# An antibody on an archaeal glycogen-binding domain

The starting design is an antibody Fv whose heavy and light chains both rest on a patch of strands and loops. That patch belongs to the target, an AMP-activated protein kinase glycogen-binding domain-containing protein from a Thermoplasmatota archaeon.

Target: MGRKGYKMKEDTVVFILEDHLDADEVFVVGNFMGWESGEKDWRMELVDGHWELEVEKDRLSGGFDEFTFVVDGEWLDADKDAENVNYCAGHGYRYVIE

Starting design: VH: QVQLVQSGAEVKKPGSSVKVSCKASGGSFYDALTSWVRQAPGQGLEWMGGIVLKYDVTNYAQKFQGRVTITADESTSTAYMELSSLRSEDTAVYYCARTDLTLFALAFWGQGTLVTVSS VL: DIQMTQSPSSLSASVGDRVTITCRASQSVYKFLNWYQQKPGKAPKLLIYAASKLQSGVPSRFSGSGSGTDFTLTISSLQPEDFATYYCQQDYSEYATFGQGTKVEIK

This is the structural model for those sequences.
Amino acid sequence: MGRKGYKMKEDTVVFILEDHLDADEVFVVGNFMGWESGEKDWRMELVDGHWELEVEKDRLSGGFDEFTFVVDGEWLDADKDAENVNYCAGHGYRYVIE
Amino acid sequence: QVQLVQSGAEVKKPGSSVKVSCKASGGSFYDALTSWVRQAPGQGLEWMGGIVLKYDVTNYAQKFQGRVTITADESTSTAYMELSSLRSEDTAVYYCARTDLTLFALAFWGQGTLVTVSS
Amino acid sequence: DIQMTQSPSSLSASVGDRVTITCRASQSVYKFLNWYQQKPGKAPKLLIYAASKLQSGVPSRFSGSGSGTDFTLTISSLQPEDFATYYCQQDYSEYATFGQGTKVEIK
């Protein structure tokens, strides 16, 4: 059950999506980049059976952050059973970085 | 094509309760947010709360917390809003509205149910 | 709660005028902002979602712009059928807060 969607490293954060492996493109969207889908710097890469994107921690807001994934233009619901999710009236669940 | 059909108008006395129904046809009932929005005469729209069965989530606006109960029955595709301890200021048209799963805004609205609270 | 404040509360305009209605959120809602039109005796109708995206079937004279806390609904050439009250609404939080409305009257 634990926390999903990312791993925190010493100086970076790695966004991780372990399904939708047949998608053409996957993006990260979050408050730290204005929730704009399709942004080039936030495109994930398919690596060893999962999607990932590693960014410097200073790309985040430095506080309470929320994000999800956009898979081929479709906004993905965060896994509601994960420990790190918030409900949003306009979408459903978002992942939380604390 | 999503349609939302609400129960008929009601006249209630202060201190009683009202339960308004909203039957949906078309679209996905399980996944969508169904919201209840009221409008007092000459006033604006006021969000009361909403329910999503997929997430087992029911949220209430702080103003109505403790007086409103929102439920849904997937087998009949019907949502309900019950408002208790009615007062004259609860006289309003009560709407149900539902999100479109592709755009997530309240794209579908019921016809409204007038609830009149008078002595 | 995130409060939504609309301006003006009402306005009168002539057919053909450009009409601008603003909406301000008490904190950032990013692009999670919708616009609705309501005519007397009718349920509201969705016009704009995600700040700027036009709902299907809505005339192209309607447009939305903005992000963060400041948003605008524009009617480029007002028509007689546009007499209505307009509402903004945020859906970024777990609540779906409406602005107080802007009544547009045709002169």

Numbering runs sequentially along each chain. All structures and binding outcomes here are computed, and none has been measured.

Heavy Lys54 and Tyr55 hold target Asp77, while light Tyr30, Phe32 and Tyr92 gather around target Trp35. Light Asp91 and Ser93 form backbone hydrogen bonds with target Gly90 and Ala89.

## Around target Ala89

Heavy Leu33 rests against target Ala89. How would binding shift on changing heavy leucine 33 to tyrosine? It is predicted to weaken, so leucine stays. The variant cannot be placed reliably on the target, leaving no contacts to explain why.

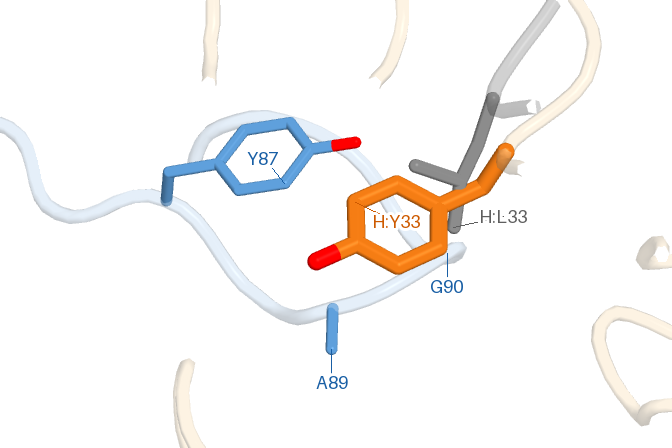
Heavy leucine 33 to tyrosine, with the old side chain gray, the new one orange, and target Tyr87, Ala89 and Gly90 blue. In every panel, a dashed line is a polar contact in that particular model; only those that persist from model to model count as bonds in the text.

Light Ala96 has no consistent target contact. Does changing light alanine 96 to isoleucine make the antibody bind less or more avidly? More avidly, by prediction, and this becomes the running best. Ile96 reaches target Ala89, probably filling space that alanine leaves empty, although light Phe32 loses touch with target Trp75.

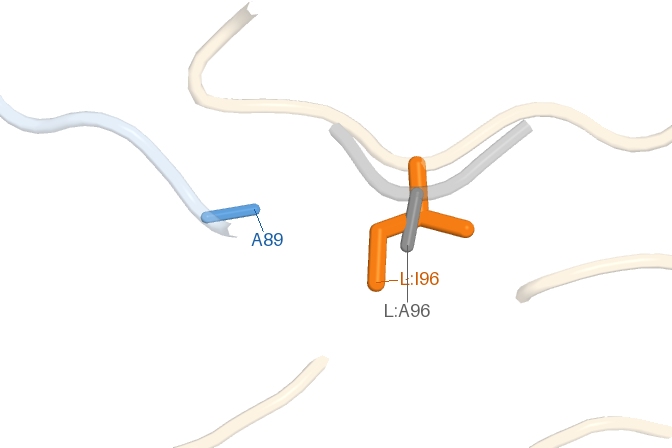
Light alanine 96 to isoleucine, beside target Ala89.

## The light chain around target Trp35

Light Tyr30 now touches target Asn31 and Trp35, and light Ser93 bonds to the backbone of target Ala89. Would changing tyrosine 30 to phenylalanine and serine 93 to aspartate hurt the grip? No, the modelled grip improves, and both are carried forward. Phe30 adds target Gly34 and Asp93 keeps the backbone bond, while light Lys31 loses its packing against target Glu36. Neither substitution can take the credit alone.

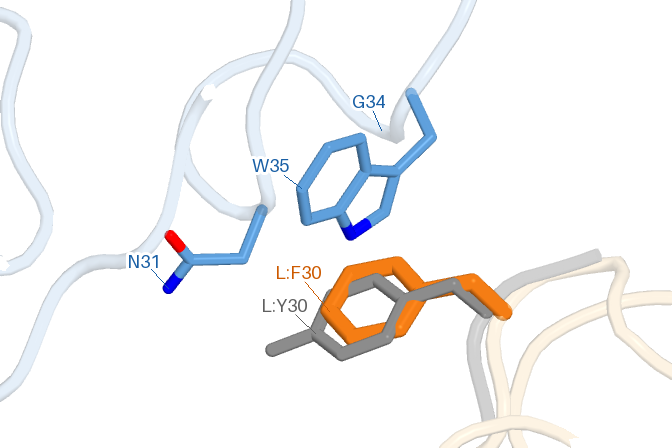
Light tyrosine 30 to phenylalanine, with target Asn31, Gly34 and Trp35.

Light Tyr92 lies against target Trp35 and Arg94, hydrogen-bonds to target Glu66, and has a backbone hydrogen bond with Arg94. What does tyrosine 92 to isoleucine do to binding? It greatly weakens predicted binding and is dropped. Only the backbone bond survives here, though light Lys31 regains its packing against Glu66. A short, branched side chain probably cannot replace the ring's broad face.

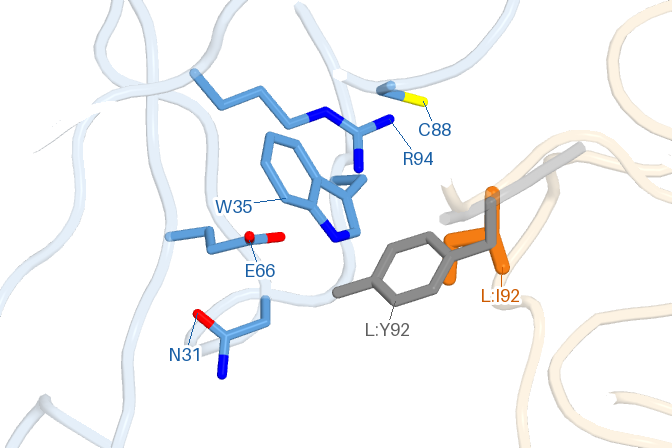
Light tyrosine 92 to isoleucine, with target Trp35, Glu66 and Arg94.

Starting from those same tyrosine contacts, what is the consequence of light tyrosine 92 to leucine? Sharply reduced binding is predicted, so tyrosine stays. Again only the backbone bond remains, suggesting that being hydrophobic is not enough, wherever the side chain branches.

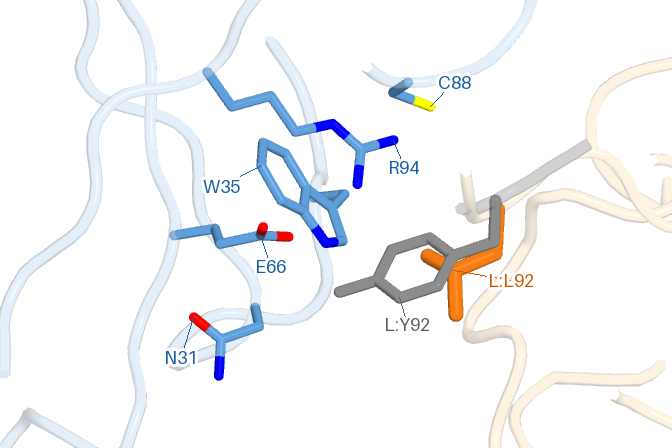
Light tyrosine 92 to leucine, with target Trp35, Glu66 and Arg94.

Light Phe32 leans on target Trp35. Suppose we change phenylalanine 32 to glutamine: is the antibody a poorer binder? Yes, by prediction, and phenylalanine is retained. Gln32 touches and hydrogen-bonds to target Trp35 and His91, but neighboring contacts rearrange, and light Phe30 and Tyr92 both lose Trp35. The new bonds apparently do not repay the disruption of this aromatic cluster.

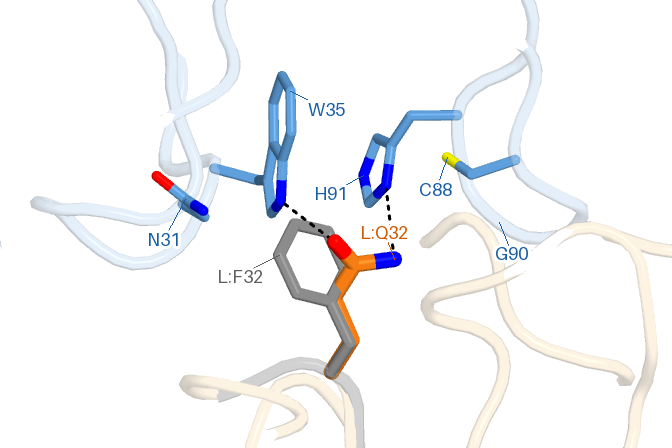
Light phenylalanine 32 to glutamine near target Trp35 and His91, with the old binder overlaid on the new pose.

## Around target Gly90 and His91

In the running best, light Asp91 touches and hydrogen-bonds to target His91, while light Tyr92 meets target Trp35, Glu66 and Arg94. How would binding shift with aspartate 91 to asparagine plus tyrosine 92 to phenylalanine? Little shift is expected, and the pair is not adopted.

Asn91 lies against target Ala89 and Gly90, bonding to the latter backbone to backbone. Phe92 loses Trp35 and Glu66 but keeps both its backbone bond and its packing with Arg94. A ring against that arginine may be what isoleucine and leucine lack, though Asn91 or contacts gained elsewhere with target Trp75 and Glu36 could be compensating.

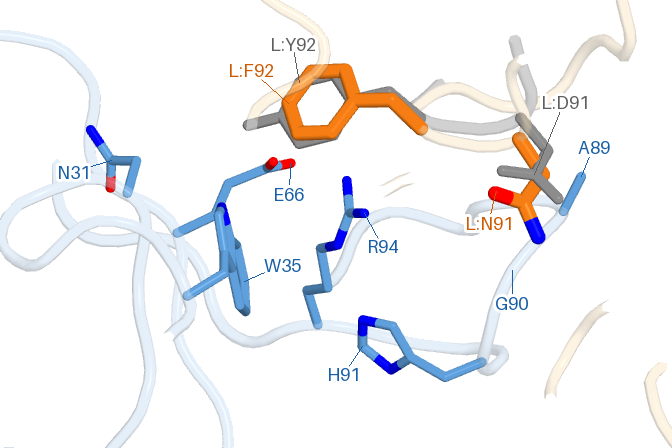
Light aspartate 91 to asparagine and tyrosine 92 to phenylalanine, with target Ala89, Gly90, His91 and Arg94.

Light Asp91 still engages target His91. Does the aspartate 91 to glycine variant bind less or more avidly? About equally, in the prediction, so aspartate remains. Glycine only grazes target Cys88 and Gly90. Heavy Phe104 and light Phe32 gain target Trp75, perhaps offsetting contacts lost by heavy Leu33 and light Glu94.

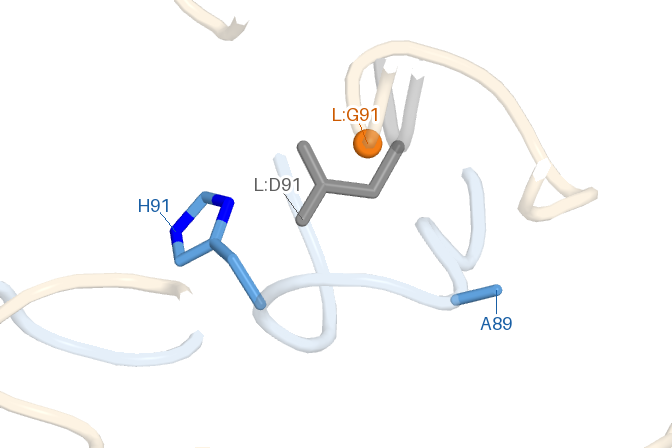
Light aspartate 91 to glycine, with target Ala89 and His91.

Heavy Phe104 sits against target His91. Would phenylalanine 104 to lysine hurt the grip? No, the predicted grip improves greatly, making this the running best. Lys104 keeps the His91 contact, and light Tyr92 gains a hydrogen bond to target Trp35. A flexible side chain may let its neighbors settle, but no new salt bridge appears, and the contacts do not explain so large a gain.

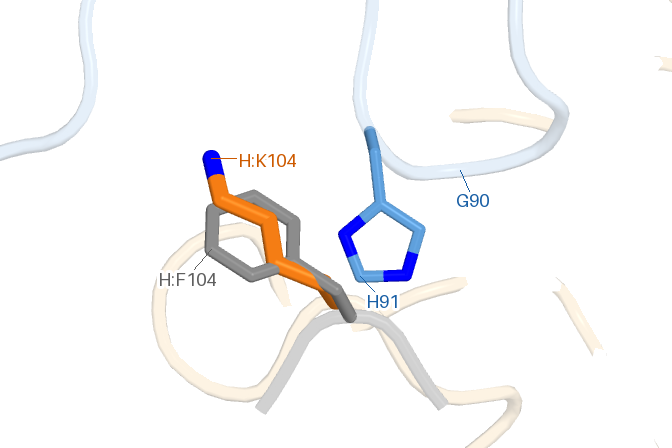
Heavy phenylalanine 104 to lysine, with target Gly90 and His91.

## The patches at target Tyr87 and Trp35

Heavy Tyr55 hydrogen-bonds to target Asp77 and nestles against it and target Tyr87, Gly92 and Tyr93. What does tyrosine 55 to valine do? It weakens computed binding and is set aside. Valine touches only target Lys80 and Tyr93. Heavy Lys54 loses its salt bridge to Asp77, and heavy Val52 and light Glu94 lose Tyr87, so the tyrosine probably supports the whole patch.

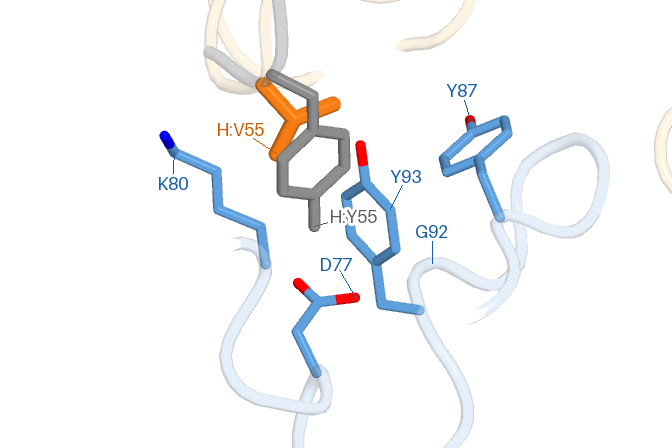
Heavy tyrosine 55 to valine, with target Asp77, Lys80, Tyr87, Gly92 and Tyr93.

Light Phe30 covers target Asn31, Gly34 and Trp35. What follows from returning phenylalanine 30 to tyrosine? Predicted binding is essentially unaltered, and phenylalanine stays. Tyrosine covers the same residues, so its hydroxyl seems to matter little.

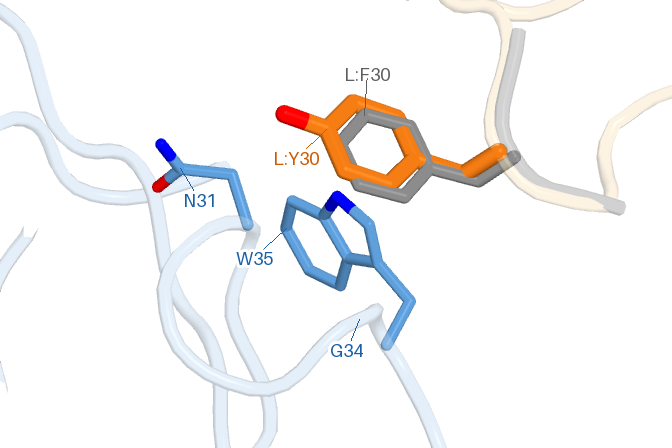
Light phenylalanine 30 to tyrosine, with target Asn31, Gly34 and Trp35.

Light Glu94 lies along target Tyr87. Suppose we change glutamate 94 to isoleucine: is binding poorer? Yes, it is predicted to be, so glutamate stays. Isoleucine still touches Tyr87, but heavy Val52 no longer does. A branched hydrophobic side chain may fit this shared surface less well than a flexible polar one.

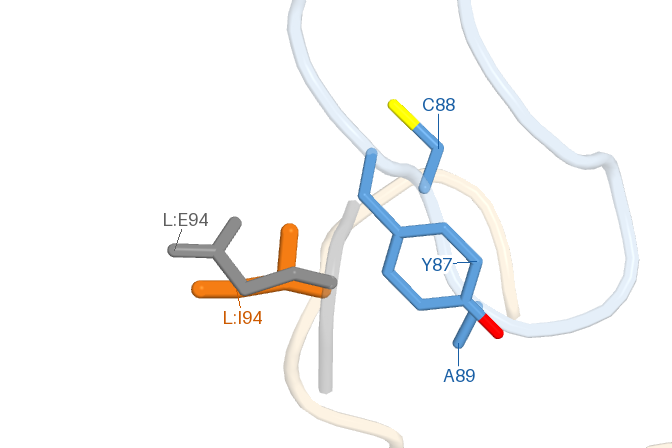
Light glutamate 94 to isoleucine, with target Tyr87, Cys88 and Ala89.

Light Phe32 now contacts both target Trp35 and His91. How would binding shift with phenylalanine 32 to leucine? It is expected to weaken greatly, and the variant is dropped. Leucine keeps both partners, but light Tyr92 trades its hydrogen bond with Trp35 for one with target Glu66. Heavy Val52 loses target Tyr87, while heavy Lys104 gains target Trp75. Together with the glutamine result, this suggests that the flat ring matters.

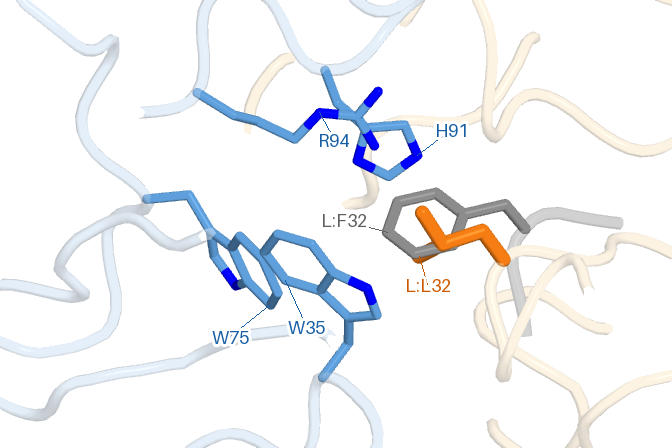
Light phenylalanine 32 to leucine, with target Trp35, Trp75, His91 and Arg94.

## Along the first and third light-chain loops

Light Asp93 shares a backbone hydrogen bond with target Ala89. Does the aspartate 93 to threonine variant bind less or more avidly? About equally, as modelled, so aspartate stays. The bond persists, presumably because it needs no particular side chain. Heavy Lys104 gains target Gly90, and heavy Lys54 loses its salt bridge to target Asp77.

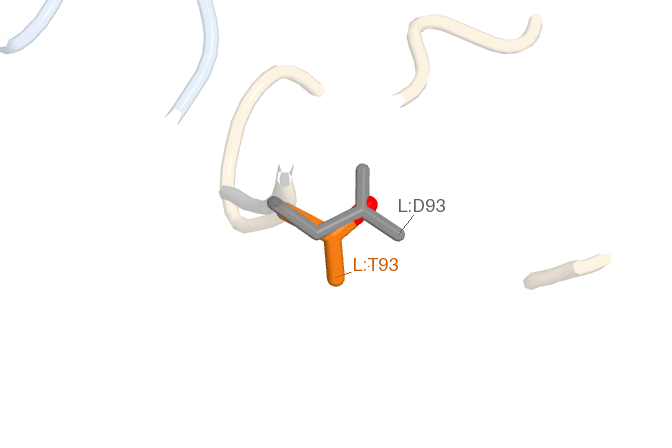
Light aspartate 93 to threonine, with no target residue near enough to draw.

Light Phe30 meets target Asn31, Gly34 and Trp35, and light Asp93 bonds to target Ala89. Would combining phenylalanine 30 to tyrosine with aspartate 93 to threonine hurt the grip? No, predicted binding holds steady, and the running best stands. Both positions keep their contacts, which may explain the tolerance, though the heavy Lys54 salt bridge is again absent.

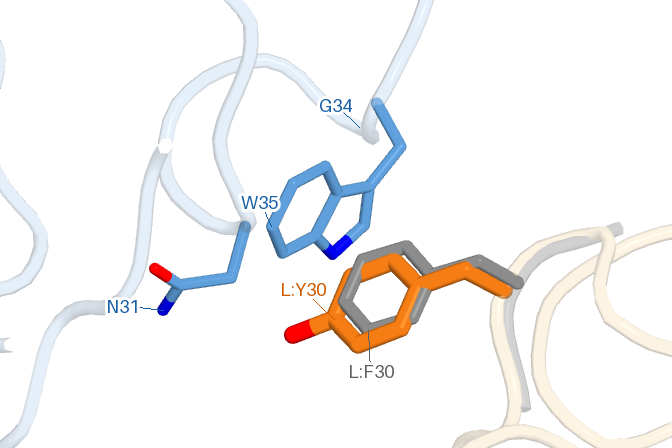
Light phenylalanine 30 to tyrosine in the paired variant, with target Asn31, Gly34 and Trp35.

Light Glu94 still rests on target Tyr87. What does glutamate 94 to lysine do to binding? Nothing notable is predicted, and glutamate is kept. Lysine maintains the contact, while heavy Lys54 loses its salt bridge. Since either charge is tolerated and isoleucine fares worse, a long, flexible side chain with a polar tip may be what counts.

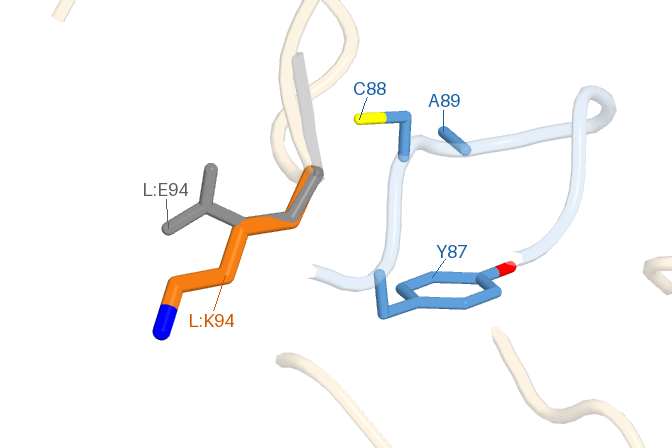
Light glutamate 94 to lysine, with target Tyr87, Cys88 and Ala89.

## The whole interface

The best design overall carries light tyrosine 30 to phenylalanine, serine 93 to aspartate and alanine 96 to isoleucine, plus heavy phenylalanine 104 to lysine. Its interface is modelled with confidence, and its predicted binding is far better than the starting design's.

Final design: VH: QVQLVQSGAEVKKPGSSVKVSCKASGGSFYDALTSWVRQAPGQGLEWMGGIVLKYDVTNYAQKFQGRVTITADESTSTAYMELSSLRSEDTAVYYCARTDLTLKALAFWGQGTLVTVSS VL: DIQMTQSPSSLSASVGDRVTITCRASQSVFKFLNWYQQKPGKAPKLLIYAASKLQSGVPSRFSGSGSGTDFTLTISSLQPEDFATYYCQQDYDEYITFGQGTKVEIK

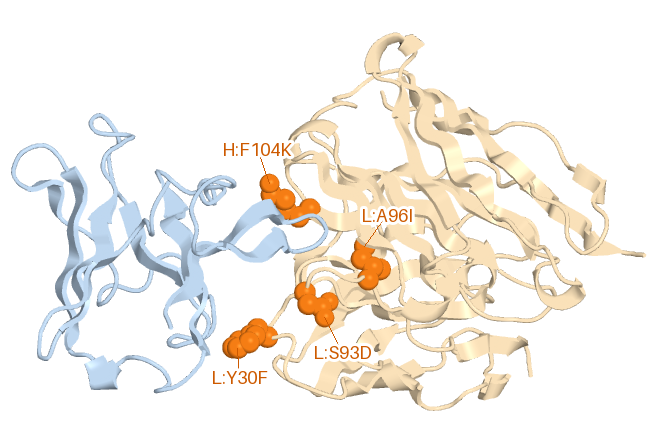
The final complex, with the target pale blue, the binder pale orange, and side chains that differ from the start as orange spheres.

The predictions favor aromatic rings at the main anchors: light Phe32 against target Trp35 and His91, light Tyr92 against target Arg94 and Trp35, and heavy Tyr55 against target Asp77 and Tyr87. They also prefer isoleucine to alanine at light 96, where it reaches target Ala89, and strongly prefer lysine to phenylalanine at heavy 104, beside target His91.

Other positions look more forgiving. Light 30 accepts phenylalanine or tyrosine, light 93 aspartate or threonine, and light 94 glutamate or lysine, while light 91 tolerates even glycine. The heavy Lys54 salt bridge can disappear with little predicted cost.

The predictions argue against replacing the anchor rings with aliphatic side chains, and against glutamine at light 32, isoleucine at light 94 or tyrosine at heavy 33.